A leucine on one of the target's strands lay beneath the first helix of a 64-residue minibinder, with several of the binder's side chains gathered around it. The target was a PPOX class probable F420-dependent enzyme from Actinomycetes. Nothing here was measured: every structure and every effect on binding is a prediction.

Target: MARQSTWTPPLSHPPAVLPPEVSEWLDANACVTLATLEPDGRPQLSVLWAKQENNTIMMATVAGRRKHRNLLRDPRATVLITPPGSGDHYVEVRGVVDIVLDGGRELIDELHERQRGKRPYPWDGEDDVRLVLKLVPDRVLVFHG

Starting binder: MSPEDEEREAARELIRELLEELAAAVFNGSNRAVIHALAKAIHGIAERYGLEDDDDDADDRRSS

The two are predicted to dock like this:
């Protein structure tokens, strides 16, 4: 009998590809909505600045926040991106978040400079530690209103 | 508090309310036009007032 407790990940699972224009959209308005999973399965939503890099959505958050605690328990997440201008569509990026402990200060400062023209990001508390959230897409959906 | 500070704080509160509405819409499987309209409003307000509302724990910290 085959062992039922053995798990082998798929050997050829094509990754979802972000639309190439997402980088330009986020350069114009970096605001996205991140949905994480509460223990009861309800979505918990927050607004973050994001950029696209190497087919991931990169965001920075403060260690210990609700989104961080949710992602430690369940790394599945969704990001909602609205293109700039008068378009009637939005992009939903579903995937798994890789939490990176290094580089979050640099990322939040970079995003702030892109969006507000100067650095550093001025609103963190003295003891706040910035993490990087790397959303690796497994599904990209385009919805039209 | 200056008028600009009052406007930014009001915008932050509005974003929190809209995020609650969006979360309910997503959880209940609401019409995609509603989801789009809420997300676009949130992102537009956040951009206009320079807001990143990353502190998603504020109300929970008060209850503990």
């Amino acid at each position: 009998m085959a062992r039922q407790s053995t798990w082998t990940p798929p050997l050829s699972h094509p990754p979802a590809v972000l639309p190439p224009e997402v980088s330009e959209w986020l350069d114009a308005n970096a605001c996205v909505t991140l949905a994480t999973l509460e223990p009861d399965g309800r979505p918990q939503l927050s607004v973050l600045w994001a950029k696209q890099e190497n087919n991931t959505i990169m965001m920075a958050t403060v260690a210990g926040r609700r989104k961080h605690r949710n992602l430690l328990r369940d790394p599945r997440a969704t990001v909602l991106i609205t293109p700039p201008g008068s378009g009637d569509h939005y992009v939903e990026v579903r995937g798994v978040v890789d939490i990176v402990l290094d580089g979050g200060r640099e990322l939040i400062d970079e995003l702030h400079e892109r969006q507000r023209g100067k650095r550093p990001y001025p609103w963190d508390g003295e003891d706040d530690v910035r993490l990087v959230l790397k959303l690796v897409p497994d599904r990209v959906l385009v919805f039209h209103g | 508090m200056s008028p600009e500070d009052e406007e930014r704080e009001a915008a932050r509160e509005l974003i929190r309310e809209l995020l609650e509405e969006l979360a309910a819409a997503v959880f209940n499987g609401s019409n995609r036009a509603v989801i789009h309209a809420l997300a676009k409003a949130i992102h537009g307000i956040a951009e206009r007032y320079g807001l990143e509302d990353d502190d998603d724990d504020a109300d929970d910290r008060r209850s503990s």

That leucine was the target's L45, and the binder met it with L19, L22 and A23. The binder's second helix ran past the target's Y90, T82 and C31, and an acidic loop then reached toward its R65, R66 and K67. Below, edited residues belong to the binder, and the residues they touch belong to the target unless stated otherwise.

The first design was A46Q + G50->F + L51->K, with A46->Q replacing an alanine that rested on C31. G50 had grazed R116 and W123, and L51 had grazed C31 and W49. The predicted verdict on binding was much worse. Q46 added V47, and the backbones of F50 and K51 hydrogen-bonded to R116, but the binder's H36 and E47 lost hydrogen bonds. Extra bulk around the end of the second helix may have unsettled it. The starting binder remained the current lead.

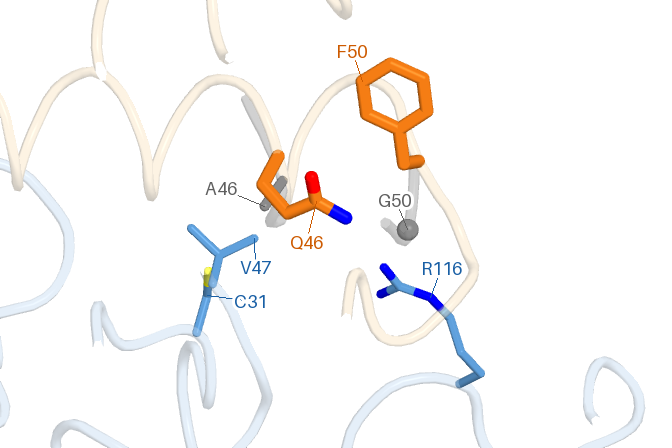
G50->F and A46->Q beside the target's C31, V47 and R116, with old side chains in gray, new ones in orange and target residues in blue. Throughout, dashed lines are the polar contacts of just the one model drawn; some don't hold up in repeat predictions, and the text doesn't count them.

R32->P + H43->Y + E47->M changed the second helix. R32 had leaned on F143, H43 had hydrogen-bonded to T33 and T82, and E47 to N29. The variant showed no real change in predicted affinity and was set aside. P32 reached Y90 and M47 found W49, while Y43 kept the bonds to T33 but lost T82. New nonpolar contacts may have offset the missing polar ones.

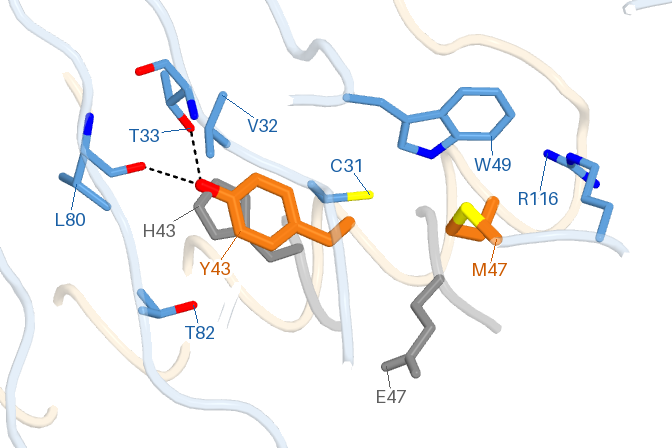
H43->Y and E47->M near the target's C31, T33, W49 and T82.

In Y49->L + E52->Q + D57->W, Y49 had only brushed R116, while E52 had a salt bridge to R130 and D57 had bridges to R66 and R69. Here modelled binding held steady, and the current lead stayed. Q52 still lay against L48 and W49 and bonded to Y121, while W57 found no lasting partner. Those salt bridges apparently mattered little, as often happens when charges are exposed to water.

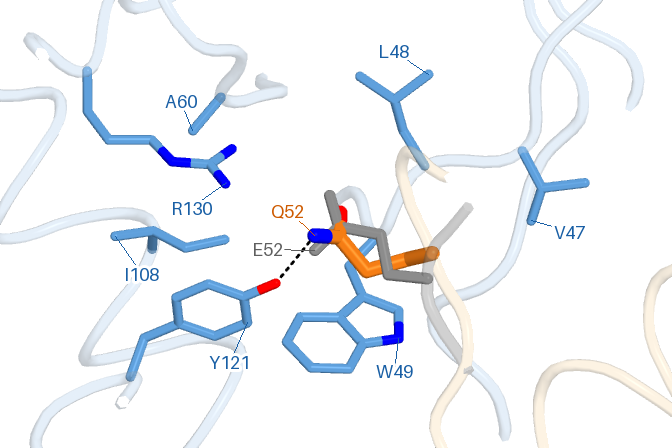
E52->Q among the target's L48, W49, Y121 and R130.

Next came F27->W + L51->I + D56->E. F27 had covered R42 and P43, L51 had made its light contacts, and D56 had been tied to Q44, R66 and K67. With these edits in place, the target was predicted to be engaged better, and this design became the current lead. The larger ring of W27 extended to G41. I51 stayed peripheral and E56 gave up the aspartate's bonds, but the binder's R32 gained a salt bridge to E92 and its E52 reached I108. Broader coverage and a resettled loop could both have helped.

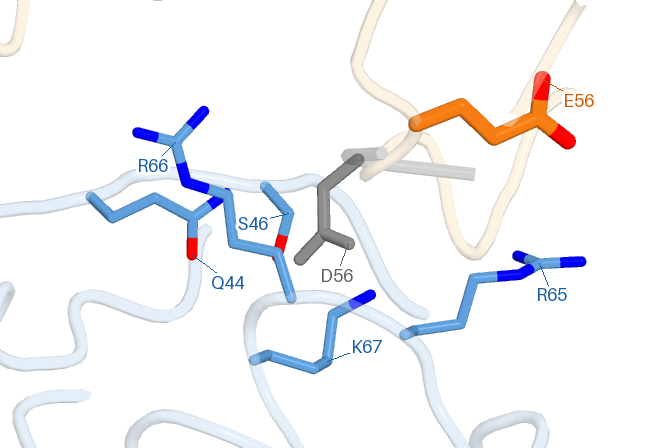
D56->E with the target's Q44, R65, R66 and K67.

R8->N + I42->L + I51->E replaced an arginine lying on W123 and isoleucines that skimmed V47. The variant was predicted to bind far worse, and it could not be placed reliably on the target. An acid at position 51 may have suited its nonpolar neighbors poorly, but such light contacts hardly explain so large a loss.

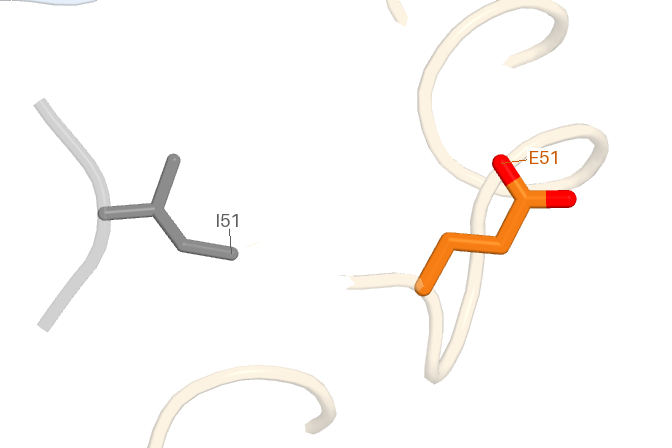
I51->E, with the variant laid onto the earlier design's pose and no target residue close enough to draw.

In L22->E + K40->R + E56->P, L22 had pressed on L45, K40 had bonded to the backbone of P83 and G85, and E56 had hovered by R65. The computed result was a badly impaired binder. The pose shifted, none of the new residues held a steady contact, and the binder's R32 and I35 left Y90. A charge against L45 is a plausible cause, since burying a carboxylate strips away its water.

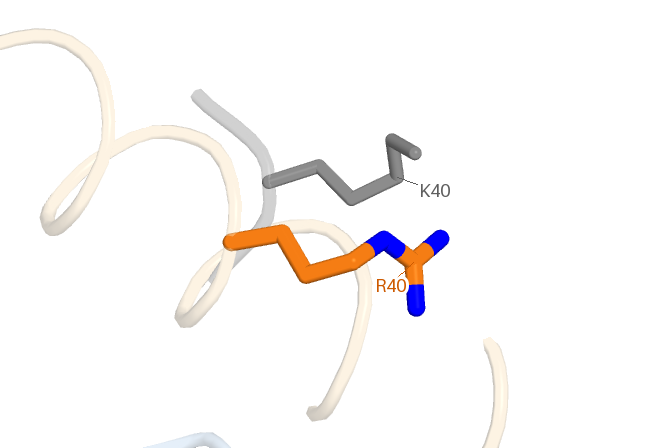
K40->R, with the old binder laid onto the new pose and no target residue close enough to draw.

A23->E + R48->T + I51->M altered another neighbor of L45, along with residues at the fringes of R116 and W49. Predicted binding worsened. E23 bonded to the backbone of L45 and M51 to that of W49, while T48 sat free. However, the binder's A39 and H43 lost L80, suggesting that the new bonds came at the cost of the second helix's fit.

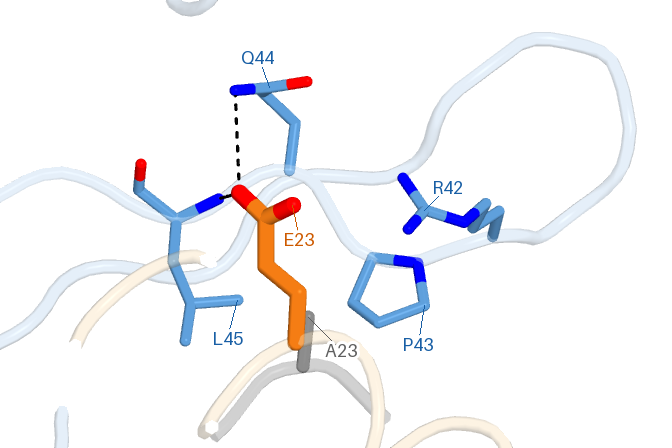
A23->E next to the target's R42, P43, Q44 and L45.

K40->L + E52->Y + D53->E involved the lysine beside T82 and two loop acids. In the current lead, E52 bonded to Y121 and R130, and D53 bonded to T61 and bridged R65, K67 and R130. The variant showed a loss in predicted affinity. Y52 kept the nonpolar contacts, but E53 lost the aspartate's network, and L40 touched T82 without bonding to the nearby backbone. A leucine side chain cannot donate hydrogen bonds, which may account for part of the loss.

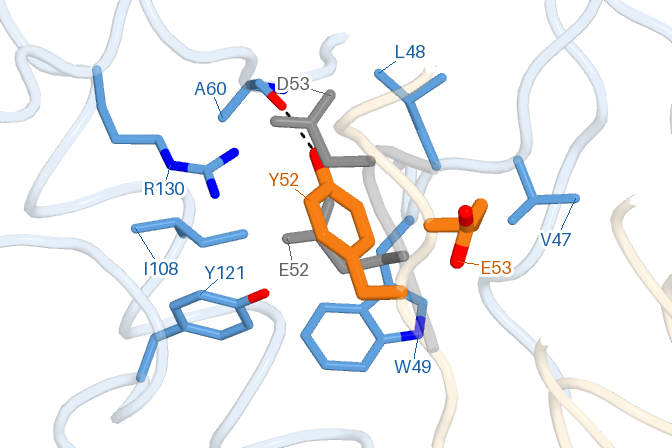
E52->Y and D53->E near the target's V47, L48, W49 and R130.

L19->R + L22->F + D60->N changed both leucines on L45, of which L19 also spanned S46 and V47. D60 had no steady partner by then. Here modelled binding fell sharply, and no trustworthy pose emerged. A long charged chain and a rigid ring probably fitted badly where leucines had nestled against the strand.

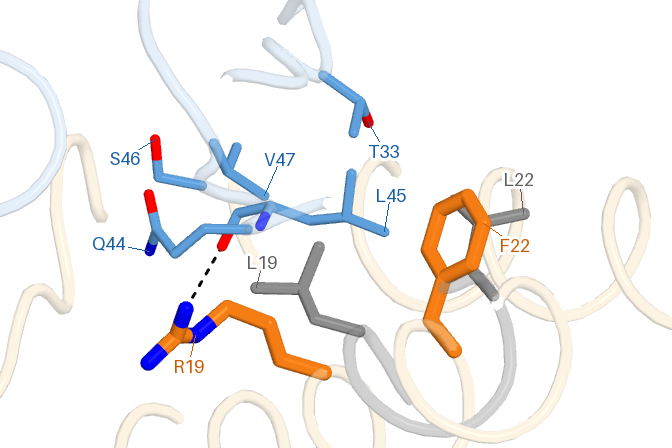
L19->R and L22->F by the target's L45, S46 and V47.

In A39->E + K40->R + E47->R, A39 had sat on L80, K40 beside T82 and E47 against N29. With these edits, the target was predicted to be held far less well. Each new residue made hydrogen bonds: E39 to T33, R40 to the backbone of G85 and G87, and R47 to that of A28. Yet the binder's I35 lost Y90 and its H36 lost H89, so the longer side chains may have levered the helix away.

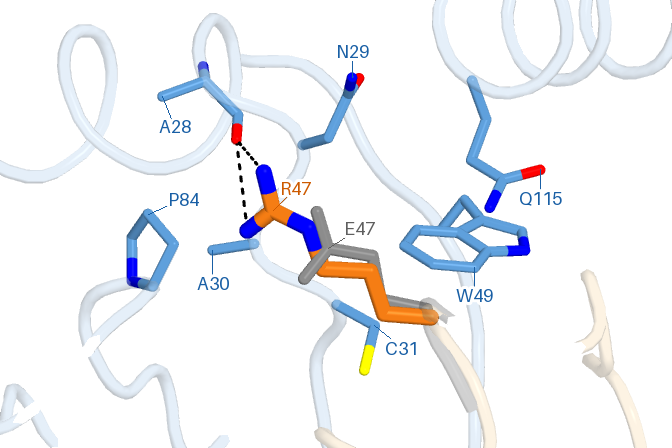
E47->R with the target's A28, N29, P84 and Q115.

W27->F + K40->Y + E52->F put aromatic rings at the position covering G41 to P43, the one beside T82 and the one bridging R130. This variant was predicted to bind much more weakly. F27 no longer reached G41, Y40 bonded to the backbone of P83 and H89, and F52 moved toward C31 and V47, away from Y121 and R130. The binder's H36 lost its bond to H89, perhaps displaced by the tyrosine.

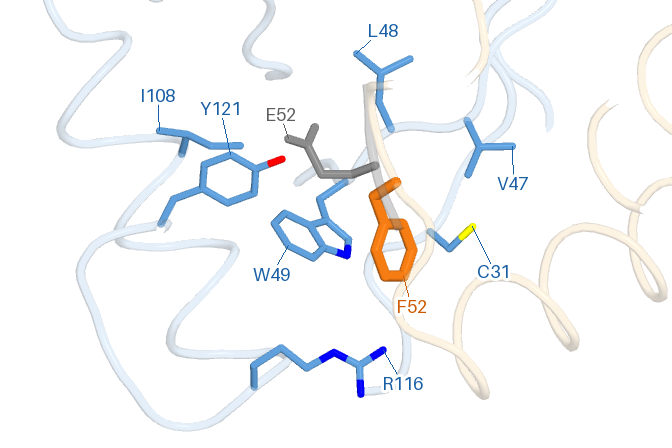
E52->F amid the target's C31, V47, W49 and Y121.

E9->R + H43->Y + I51->L combined a residue with no steady contact, the histidine bonded to T33 and T82, and the isoleucine near W49. The prediction was a severely impaired binder. R9 stayed free and L51 peripheral. Y43 traded the T82 bond for one to the L80 backbone, and the binder's A39 and A46 lost their contacts. The larger ring may have lifted the helix, although it had been tolerated alongside different edits earlier.

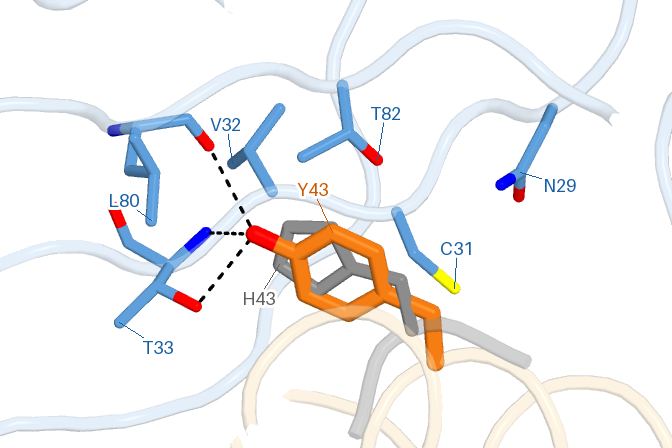
H43->Y facing the target's C31, V32, T33, L80 and T82.

A23->E + A39->R + R48->Q replaced the alanines on L45 and L80 and the arginine at the edge of R116. The computed verdict was much worse binding. E23 again bonded to the L45 backbone, R39 still touched L80, and Q48 was free. But the pose shifted, and the binder's R32 and I35 lost F143 and Y90, respectively. The alanines had probably let the helices sit close to the target.

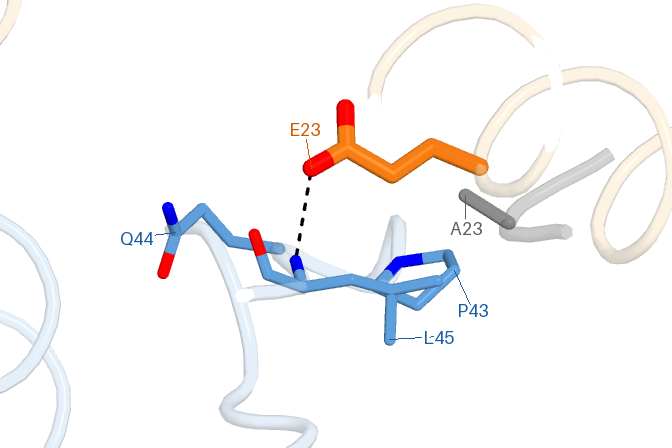
A23->E alongside the target's P43, Q44 and L45.

H43->Y + E52->Q + D53->V changed the histidine at T33 and T82 and both acids that bridged R130. Predicted affinity declined. Y43 again lost the T82 hydrogen bond, Q52 bonded to the W49 backbone, and V53 kept only a backbone pairing with V47. The binder's I35 also left Y90, so either the helix or the loop could have been responsible.

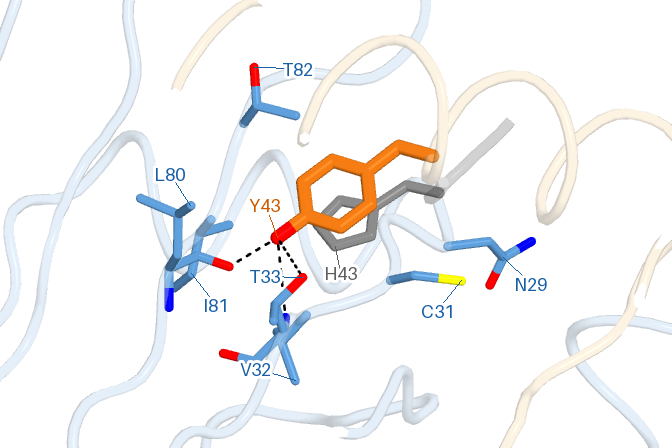
H43->Y with the target's V32, T33, L80, I81 and T82.

In R48->K + E52->N + D57->E, R48 had grazed R116, E52 had bonded to Y121 and R130, and D57 had loosely approached R66 and R69. Here modelled binding stayed level, and the edits were not kept. K48 was free, N52 retained L48 and W49, and E57 formed a salt bridge with R69. Position 52 again seemed able to do without its charge.

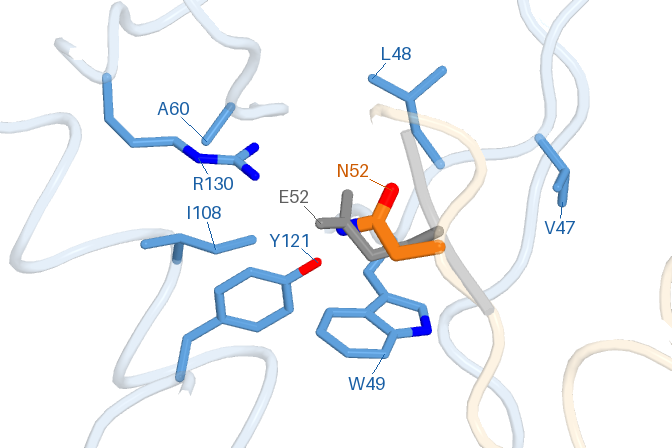
E52->N beside the target's L48, W49, Y121 and R130.

W27->Y + I35->D + A39->M edited the residues resting on P43, Y90 and L80, respectively. With these in place, predicted engagement was far poorer, and the binder's position became uncertain. Aspartate offers little to the face of an aromatic ring and is a weak helix former, while methionine may have crowded L80.

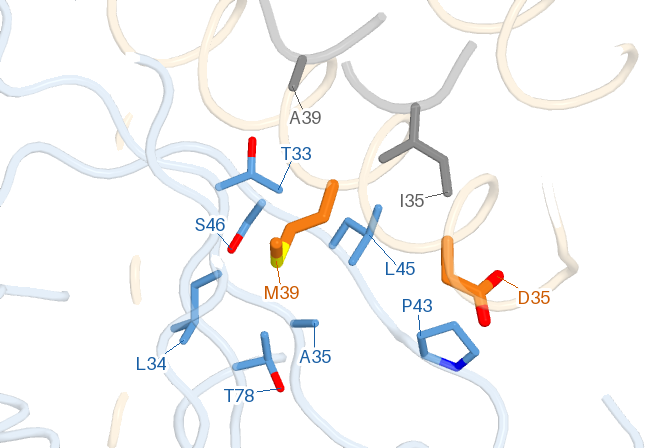
A39->M and I35->D, laid onto the earlier design's pose, near the target's T33, A35, P43 and L45.

I35->D + H36->Y + A39->Y covered similar ground, adding the histidine that touched D88 and Y90 and bonded to the H89 backbone. The variant was predicted to bind far worse, again without a dependable pose. I35->D was the shared suspect, but both designs also enlarged position 39, so the causes could not be separated.

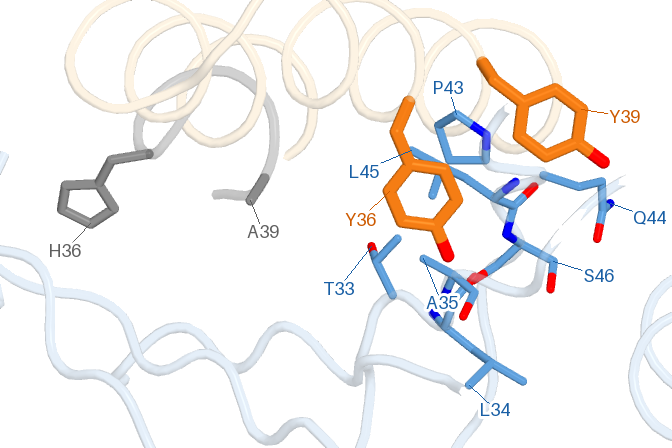
H36->Y and A39->Y, laid onto the earlier design's pose, near the target's T33, P43, L45 and S46.

E47->Q + D53->E + D57->N changed the glutamate on N29, the aspartate bridging R65, K67 and R130, and the loose acid near R69. The computed result was an equivalent binder, leaving the current lead in place. Q47 hydrogen-bonded to N29 and the A28 backbone, N57 was free, and E53 kept only the backbone pairing with V47. The aspartate's network was apparently dispensable, or the new bonds made up for it.

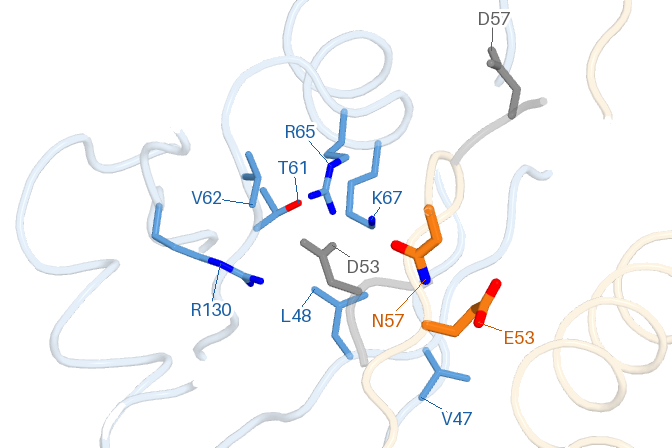
D53->E and D57->N with the target's V47, T61, R65, K67 and R130.

A33->K + E52->Q + D53->V paired an alanine just within reach of G145 with the two acids at R130. Predicted binding improved, and this design became the current lead. K33 lay against G145, Q52 bonded to the W49 backbone, and V53 paired with V47. In this model the binder's D54 held the salt bridges to R65, K67 and R130. The same loop edits had fared worse with H43->Y, which suggests that keeping the histidine, adding the lysine, or both made the difference.

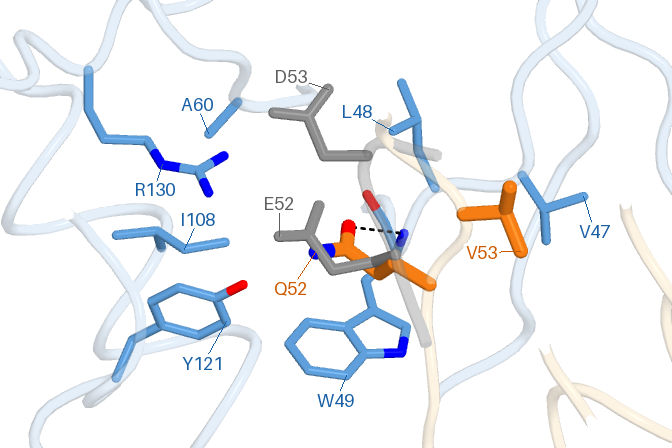
E52->Q and D53->V among the target's V47, L48, W49 and R130.

That design was the best overall, carrying F27->W + A33->K + L51->I + E52->Q + D53->V + D56->E. It had a confidently modelled interface and was predicted to bind far better than the start.

Final binder: MSPEDEEREAARELIRELLEELAAAVWNGSNRKVIHALAKAIHGIAERYGIQVDDEDADDRRSS

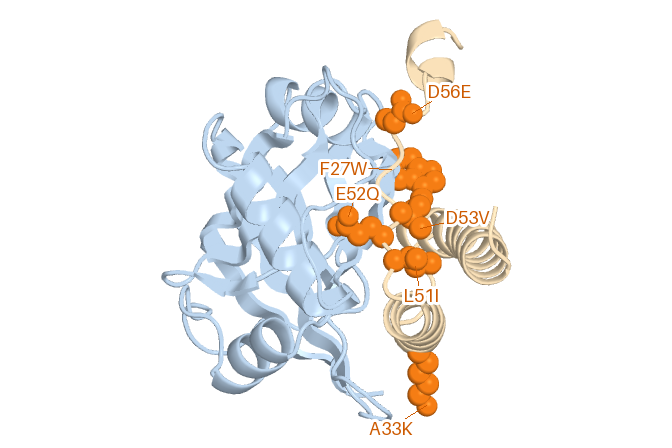
The whole final complex, with the target in pale blue, the binder in pale orange and side chains that differ from the start as orange spheres.

Because edits always came in groups, the lesson for any single position is an inference. On the first helix, the predictions favored leucines at 19 and 22 and a small alanine at 23 around the target's L45, with tryptophan at 27 over G41 to P43. On the second, they favored a nonpolar I35 against Y90, H36 beside H89, a small A39 on L80, K40 toward the backbone of the loop after T82, and H43 bonded to T33 and T82. Lysine at 33 suited the edge by G145.

The binder's loop was more forgiving. There the predictions favored backbone bonds to the target's V47 and W49, a polar side chain at 52, and an aspartate facing R65, K67 and R130, supplied in the end by D54. They argued against charges on the nonpolar patch around L45, an acid at 35, bulk at 39, replacing K40, and aromatic rings at 52. New hydrogen bonds did not appear to pay when they came with a loosening of the second helix from Y90 and L80.